This site on a bacterial cytotoxin poses a mixed chemical problem. Its helices carry lysines and an adjoining arginine among aromatic and aliphatic side chains, while its strands offer backbone groups and acidic residues. A binder has to cover the oily surfaces while replacing the hydrogen bonds that polar groups make with water.

Target sequence: MEFIFTDRFKKSYKKLSKDEQKALHKKLSLMSRNTHHPSLRTKKVQGTNDIFECSVSMSIRMTWKYDRESIVLRVVGKHDEVLKNP

Starting antibody Fv: VH: QVQLVQSGAEVKKPGASVKVSCKASGYTLDFDEISWVRQAPGQGIEWMGWIIPDEDYTNYAQKVQGRVTMTTDRSTSTAYMDLRSLRSDDTAVYYCARVYLNFPVTSTSYIIIDVWGQGTTVTVSS VL: DVVMTQSPLSLPVTLGQPASISCRSSQSFSGRSSKSNLNWFQQRPGQSPRRLIYKVSSRDSGVPDRFSGSGSGTDFTLKISRVEAEDVGFYYCMQSNPNSETFGGGTKVEIK

This is the structural model for those sequences.
């Protein structure tokens, strides 16, 4: 599947440390083949119809949605910040 | 500068096994997917499987399922393809290839094979 | 299983003339961009495959302008506007499926 990087996602990505960016790239590799790979711990964001979250690291989450065969990446960051506006 | 360097040619008898190595040079094999394909003499390209190194997460083509194992060694930046119970129709040039996730300036990513190994000839004959 | 069908299988061409290679997929995997992960590779005699085109129509770095890709859905085309001697070899389409890759059977381009 292809990824679509929103402007919001790009801005939040730039705030990540180098180690956090590397952790994200590892998760994107898995997601390209299986958005439900066990290490992602993918789940639907409560209170939404179509927004999903997954674990990037212990404290870092990202959110996304499907658009046909595309994965639209919405935001990445600390758990509480991400879930405030997923 | 990014290269995939494969192990040398092998001659095997039917029933034997072969393990082909694919060493990353100019980058570290960490999480980029490696795809394995083969090309029998005078034939087209046949996909064999892929591996994502971080988790050793694999998927194999049905034709080789049960006979192939793909692994990585992160300490040496090397991917391996082990094909068992060899038959004469396994005679081919085997290629590893990096599947690259472009993490772009643009709004859309792409996932495509961007670097190929030089190939490893495996000959299976009685 | 996804099947990629190329035609023609053999394409003899006169130097300086155009060439056209067709590729058809049994299944389409289109994203938001409405373009498939459809790629074209060139394999010169005795060499590893080389990427020419990705995402249907995007040329790889260092690929001459005479190569162009087009198509949508299940039908795709590689065109060489003016064939040169160095263009001899095999051409393969490849679709990236969700869990696999599928190559076309190949097209041999040769000078007649």
């Amino acid at each position: 599947m292809e990824f679509i990087f929103t402007d919001r996602f790009k801005k939040s990505y730039k705030k990540l440390s180098k180690d956090e960016q590397k952790a994200l790239h590892k998760k994107l590799s898995l997601m390209s083949r299986n958005t439900h790979h066990p290490s992602l711990r993918t789940k639907k964001v409560q209170g939404t119809n179509d927004i999903f979250e997954c674990s990037v690291s212990m404290s870092i989450r990202m959110t996304w949605k499907y658009d046909r065969e595309s994965i639209v990446l919405r935001v990445v960051g600390k758990h509480d910040e991400v879930l405030k506006n997923p | 500068q990014v290269q995939l360097v494969q192990s040398g040619a092998e001659v095997k008898k039917p029933g034997a096994s072969v393990k082909v190595s694919c060493k990353a040079s100019g980058y570290t094999l960490d999480f980029d997917e490696i795809s394995w394909v083969r090309q029998a003499p005078g034939q087209g390209i046949e996909w064999m499987g892929w591996i994502i190194p971080d988790e050793d997460y694999t998927n194999y083509a049905q034709k080789v399922q049960g006979r192939v194992t793909m692994t990585t060694d992160r300490s040496t930046s090397t991917a391996y393809m082990d094909l068992r119970s060899l038959r004469s129709d396994d005679t081919a040039v085997y290629y590893c290839a990096r599947v690259y996730l472009n993490f772009p300036v643009t709004s859309t990513s792409y996932i495509i094979i961007d670097v190929w190994g030089q190939g490893t000839t495996v000959t299976v004959s009685s | 299983d996804v099947v990629m069908t190329q035609s023609p299988l053999s394409l003899p061409v006169t130097l300086g003339q155009p060439a056209s290679i067709s590729c058809r997929s049994s299944q389409s995997f289109s994203g938001r961009s409405s373009k498939s992960n459809l790629n074209w590779f060139q394999q010169r005699p005795g060499q590893s495959p080389r990427r020419l085109i990705y995402k249907v129509s995007s040329r790889d770095s260092g690929v001459p302008d005479r190569f162009s890709g087009s198509g949508s859905g299940t039908d795709f085309t590689l065109k060489i506007s003016r064939v040169e001697a160095e263009d001899v070899g095999f051409y393969y389409c490849m679709q990236s499926n969700p869990n696999s890759e599928t190559f076309g059977g190949g097209t041999k381009v040769e000078i007649k």

Residues are numbered sequentially along each chain, rather than by an antibody scheme. All structures and binding outcomes here are computational estimates, and none has been measured.

## Step 1: Two phenylalanines and an asparagine

Problem: How does the starting design respond to heavy-chain Phe31→Leu and Phe103→Ile with light-chain Asn97→Thr?

Solution: Predicted binding is greatly reduced, so the start remains the current lead. Heavy-chain position 31 gives up packing against target His25 and a hydrogen bond to Ser29, while position 103 loses target Phe9 and His25. Light-chain Thr97 keeps its backbone bond to target Arg33. The pose shifts, perhaps because smaller side chains underfill the aromatic sites.

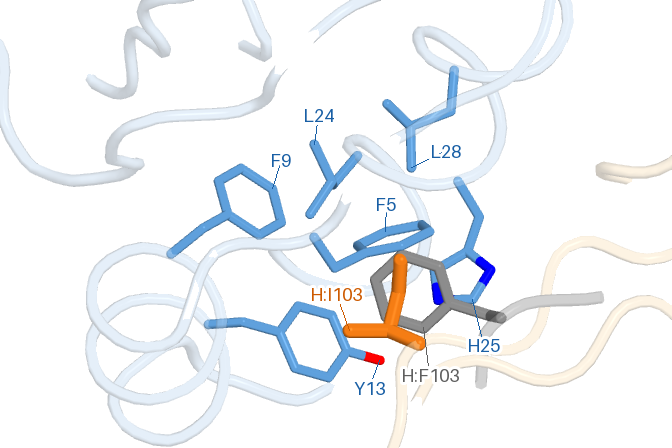
Heavy-chain Phe103→Ile near target Phe5, Tyr13 and Leu28, with the old side chain gray, the new one orange and target residues blue. Throughout, dashed lines are the polar contacts of just the one model drawn; the description keeps to bonds found in a majority of the models.

## Step 2: Moving a branch

Problem: What does heavy-chain Ile111→Leu do in CDR-H3?

Solution: Predicted affinity increases, and this becomes the current lead. Isoleucine rests against target Ser32; leucine also reaches Arg33, suggesting a better-fitting shape. Light-chain Arg32 and Ser33 gain hydrogen bonds to target Glu2, although heavy-chain contacts with target Ser29 drop away.

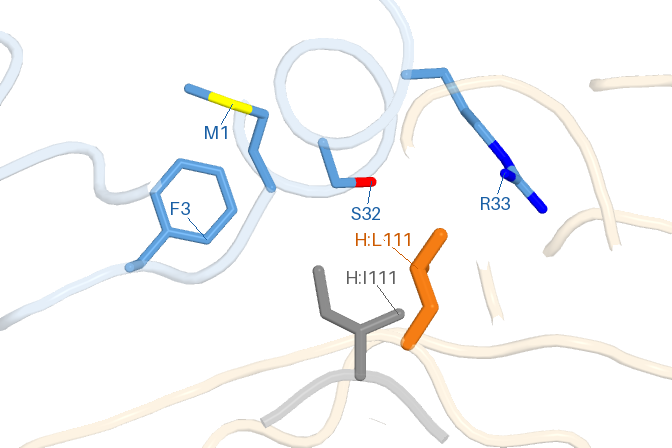
Heavy-chain Ile111→Leu beside target Ser32 and Arg33.

## Step 3: One carbon at a time

Problem: What follows from heavy-chain Ile52→Val and Val105→Ile plus light-chain Ser96→Thr?

Solution: The result is a large predicted loss. Heavy-chain Val52 keeps target Leu30 but no longer reaches Arg33, which light-chain Thr96 only grazes. Heavy-chain Ile105 adds a backbone hydrogen bond to target Lys10. Thinner packing around the arginine may matter, but no substitution is isolated.

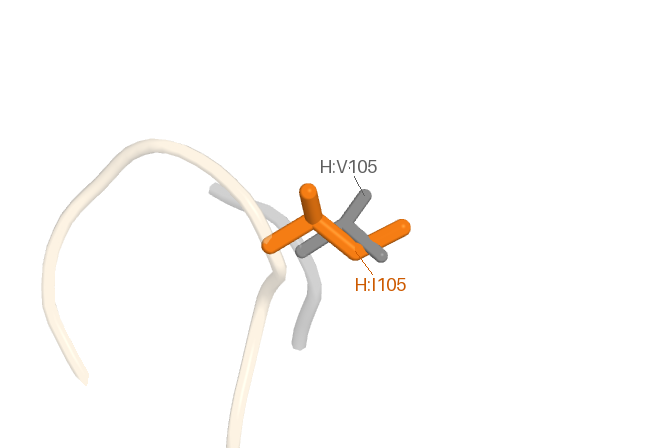
Heavy-chain Val105→Ile, with no target residue close enough to draw.

## Step 4: CDR-H3 and CDR-L1

Problem: How does heavy-chain Leu111→Asp fare with light-chain Ser30→Lys and Gly31→His?

Solution: It scores far below the current lead. Heavy-chain Asp111 abandons target Ser32 and Arg33, plausibly because a short carboxylate cannot replace leucine's packing. Both light-chain positions lose their faint contacts around target Glu69, and neighboring light-chain Arg32 loses its salt bridge to target Asp67.

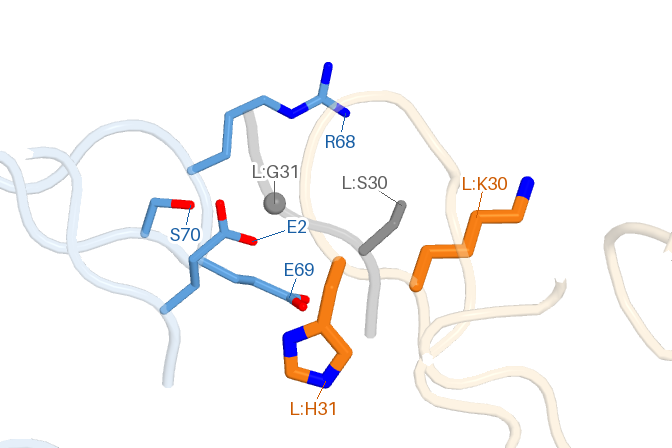
Light-chain Gly31→His and Ser30→Lys near target Glu2, Arg68, Glu69 and Ser70.

## Step 5: Polar exchanges

Problem: What about heavy-chain Glu55→Arg and Ser107→Asn with light-chain Asn97→Asp?

Solution: Predicted affinity decreases sharply. Heavy-chain Glu55 lies against target Leu30 and His37 and hydrogen-bonds to Ser39; arginine merely brushes that serine. The other positions retain their backbone bonds, and heavy-chain Asn107 adds a bond to target Lys10. Charge reversal near a lysine-rich helix is a plausible cause.

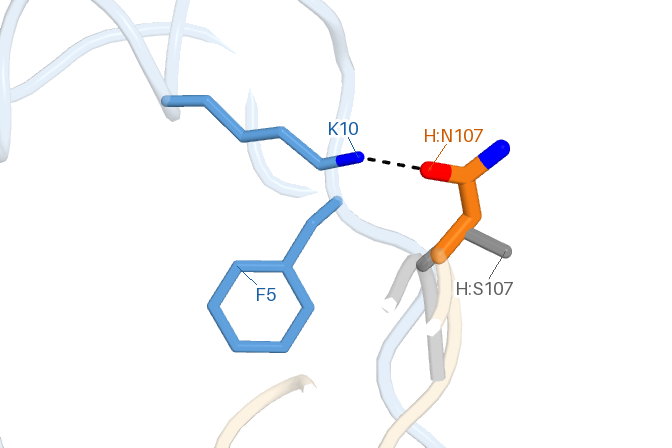
Heavy-chain Ser107→Asn beside target Phe5 and Lys10.

## Step 6: A CDR-L1 aromatic

Problem: What is the effect of light-chain Phe29→Lys?

Solution: Predicted binding is reduced. Phenylalanine only skims target Glu69, and lysine finds no stable partner. Light-chain Arg32, however, loses contacts with target Glu2 and Ile4, so the ring may help by supporting its own loop.

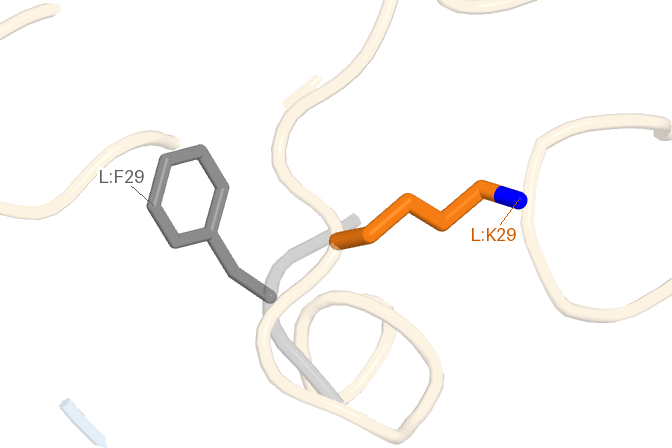
Light-chain Phe29→Lys, with the old binder overlaid on the new pose and no target residue close enough to draw.

## Step 7: Tryptophans and an amide

Problem: What happens with heavy-chain Glu33→Trp and Leu101→Asn plus light-chain Ser96→Trp?

Solution: This is expected to be a much weaker binder. No reliable binding arrangement emerges, so the new contacts are unknown. In the current lead, heavy-chain Glu33 pairs with target Arg33, heavy-chain Leu101 nestles against target Phe3, His25 and Leu28, and light-chain Ser96 has no stable partner. Added bulk and lost hydrophobic packing could both contribute.

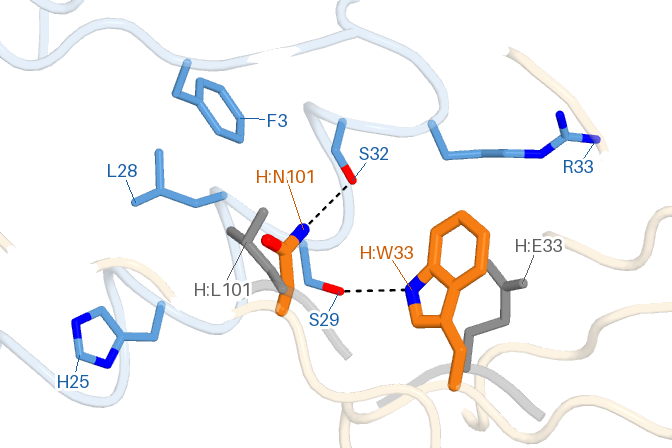
Heavy-chain Leu101→Asn and Glu33→Trp near target Phe3, Leu28 and Arg33.

## Step 8: Along the strand

Problem: How does heavy-chain Ser109→Lys compare?

Solution: It brings a large predicted loss. Serine pairs backbone to backbone with target Phe3 and fits against Phe3 and Phe5. Lysine keeps none of this, and heavy-chain Leu111 also loses its packing. A long, charged side chain seems poorly suited to this aromatic surface.

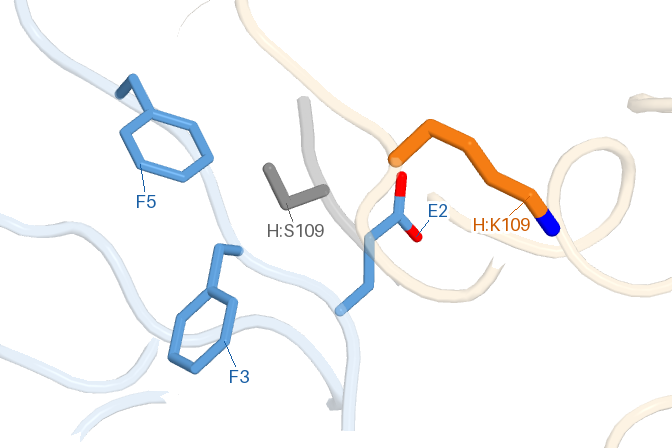
Heavy-chain Ser109→Lys beside target Glu2, Phe3 and Phe5.

## Step 9: Beta-branched side chains

Problem: Where do heavy-chain Phe31→Ile, Phe103→Ile and Ser107→Thr leave the design?

Solution: Predicted binding falls steeply, and the complex is too uncertain to read contacts from. In the current lead, heavy-chain Phe31 covers target Lys22, His25 and Lys26, heavy-chain Phe103 meets target Phe5, Tyr13, His25 and Leu28, and heavy-chain Ser107 pairs with target Phe5's backbone. As in step 1, removing both rings is suspect.

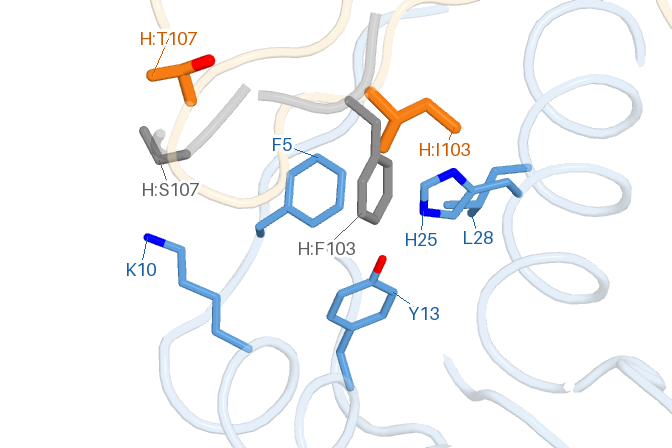
Heavy-chain Phe103→Ile and Ser107→Thr near target Phe5, Lys10, Tyr13 and Leu28.

## Step 10: A CDR-L3 proline

Problem: What comes of light-chain Pro98→Val?

Solution: Predicted affinity decreases. Valine packs against target Met1 and Arg33 but lacks proline's backbone hydrogen bond to that arginine. Proline's rigid ring may hold the loop in a useful shape.

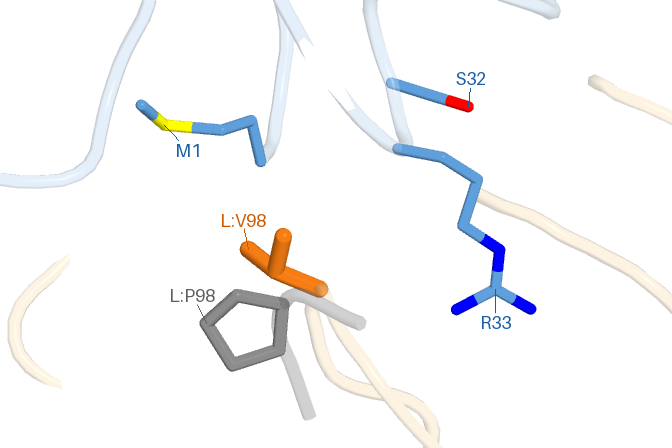
Light-chain Pro98→Val beside target Met1, Ser32 and Arg33.

## Step 11: Two hydroxyl positions

Problem: How do heavy-chain Thr28→Asp and light-chain Ser96→Ile perform together?

Solution: Predicted binding is improved, and both enter the current lead. Neither original residue steadily touches the target, nor does the aspartate, and the isoleucine just grazes target Arg33. Heavy-chain Glu33 now packs against that arginine, light-chain Pro98 loses its bond to it, and heavy-chain Phe31 regains its bond to target Ser29. The contacts do not clearly explain the gain.

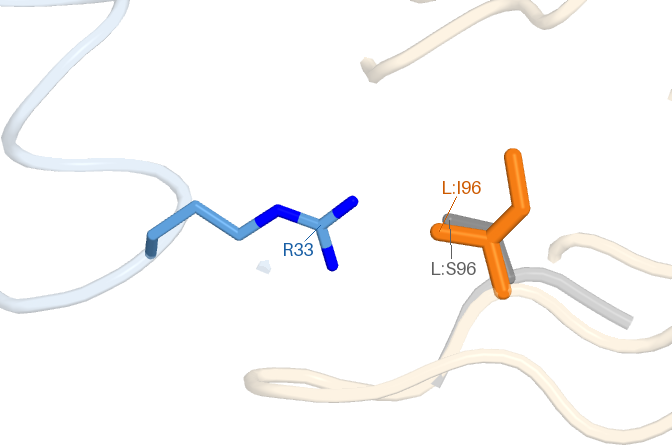
Light-chain Ser96→Ile beside target Arg33.

## Step 12: Around the rim

Problem: What do heavy-chain Val105→Leu and Tyr110→Met do with light-chain Ser30→Gln?

Solution: Predicted binding is essentially unchanged, and the current lead stays. Heavy-chain position 105 trades target Lys10 for Tyr13. Heavy-chain Met110 packs more closely against target Glu2, but light-chain Lys55 loses its salt bridge there. Light-chain position 30 still skims target Glu69. Gains and losses may cancel.

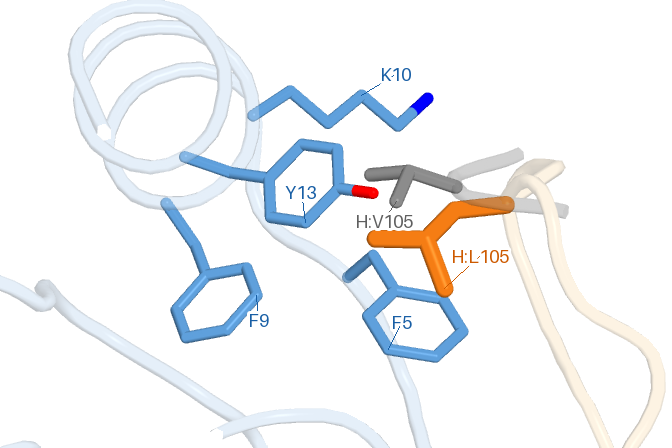
Heavy-chain Val105→Leu near target Phe5, Phe9, Lys10 and Tyr13.

## Step 13: Position 105 alone

Problem: What does heavy-chain Val105→Leu do by itself?

Solution: It scores about level with the current lead and is set aside. Packing again moves from target Lys10 to Tyr13, apparently an even exchange.

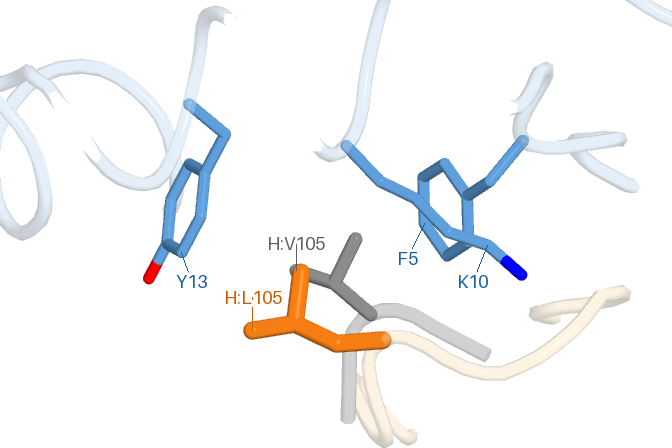
Heavy-chain Val105→Leu beside target Phe5, Lys10 and Tyr13.

## Step 14: A leucine isomer

Problem: Does heavy-chain Leu101→Ile change anything?

Solution: Predicted affinity holds steady, so leucine stays. Isoleucine keeps target Phe3 and Leu28 and adds His25, suggesting that this hydrophobic patch accepts either shape.

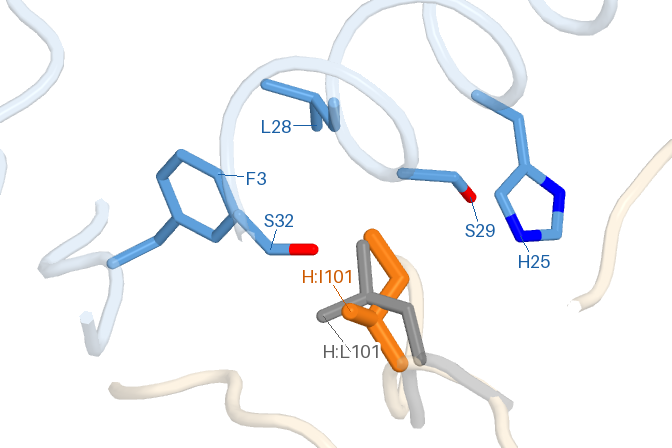
Heavy-chain Leu101→Ile near target Phe3, His25 and Leu28.

## Step 15: One methyl group

Problem: How does the design take heavy-chain Thr108→Ser?

Solution: There is no clear predicted gain or loss, and threonine is retained. Its packing against target Ile4 gives way to glancing contacts with Phe3, Ile4 and Phe5, so the methyl group seems to contribute little.

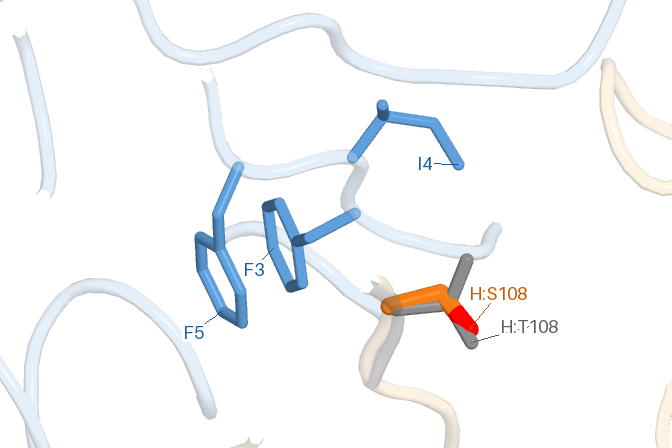
Heavy-chain Thr108→Ser along target Phe3, Ile4 and Phe5.

## Step 16: Glutamines and a leucine

Problem: What results from heavy-chain Glu33→Gln and Val105→Leu with light-chain Ser30→Gln?

Solution: This is expected to be a stronger binder, and all three join the current lead. Heavy-chain position 33 exchanges its salt bridge to target Arg33 for hydrogen bonds with target Ser29, Ser32 and Arg33. Heavy-chain Leu105 now engages both target Lys10 and Tyr13, while light-chain Gln30 only brushes target Glu69.

An amide can donate as well as accept hydrogen bonds, which may suit this polar cluster. Steps 12 and 13 point toward heavy-chain Gln33 as the difference, but it is never tested alone.

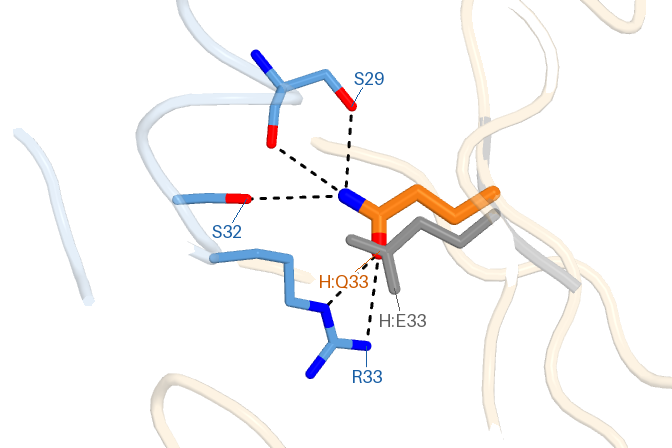
Heavy-chain Glu33→Gln beside target Ser29, Ser32 and Arg33.

## Step 17: CDR-H2 and CDR-H3

Problem: How do heavy-chain Tyr57→Asn, Leu105→Asp and Ser109→Arg fare?

Solution: Predicted binding is greatly reduced, and none is kept. Heavy-chain Asn57 loses tyrosine's packing and hydrogen bond with target Asn34, and heavy-chain Asp105 lets go of target Lys10 and Tyr13. Unlike the earlier lysine, heavy-chain Arg109 preserves the contacts with target Phe3 and Phe5, so the damage may lie at the other positions.

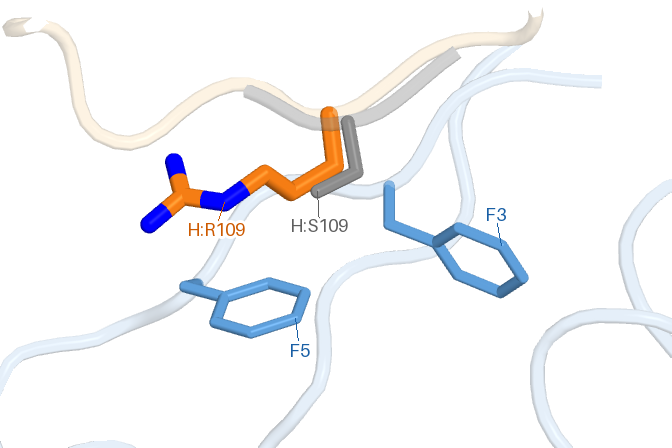
Heavy-chain Ser109→Arg beside target Phe3 and Phe5.

## The resulting design

The best design comes from step 16, with predicted binding far above the start. It carries heavy-chain Thr28→Asp, Glu33→Gln, Val105→Leu and Ile111→Leu, plus light-chain Ser30→Gln and Ser96→Ile.

Final sequence: VH: QVQLVQSGAEVKKPGASVKVSCKASGYDLDFDQISWVRQAPGQGIEWMGWIIPDEDYTNYAQKVQGRVTMTTDRSTSTAYMDLRSLRSDDTAVYYCARVYLNFPLTSTSYLIIDVWGQGTTVTVSS VL: DVVMTQSPLSLPVTLGQPASISCRSSQSFQGRSSKSNLNWFQQRPGQSPRRLIYKVSSRDSGVPDRFSGSGSGTDFTLKISRVEAEDVGFYYCMQINPNSETFGGGTKVEIK

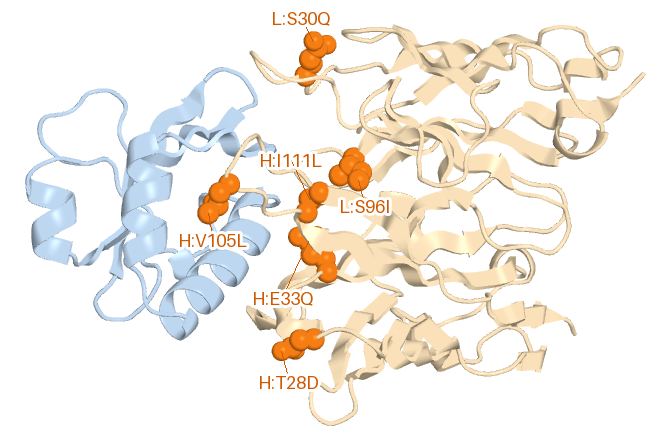
The final complex, with the target pale blue, the binder pale orange and side chains that differ from the start as orange spheres.

## What this target wants

The predictions favor hydrophobic cover for target Phe3, Phe5, Tyr13 and Leu28, supplied by heavy-chain Phe103 and aliphatic residues at heavy-chain positions 101 and 105. They also favor keeping heavy-chain Phe31 against the helix and a small serine at heavy-chain position 109, where the backbones pair.

Around target Arg33, the favored design combines packing from heavy-chain Trp50, Ile52 and Leu111 with hydrogen bonding from heavy-chain Gln33 and a salt bridge from light-chain Glu101. Heavy-chain Tyr57 covers nearby target Asn34. Elsewhere charges are matched: heavy-chain Asp30, Asp54 and Glu55 meet target Lys26 and Lys27, while light-chain Arg32 and Lys55 meet target Asp67 and Glu2.

The clearest predicted liabilities, each tested alone, are lysine at heavy-chain 109 or light-chain 29, and valine in place of light-chain Pro98. Combined substitutions also argue, less directly, against removing heavy-chain rings at 31, 57 and 103, making the aliphatic contacts polar, or reversing the charge of heavy-chain Glu55.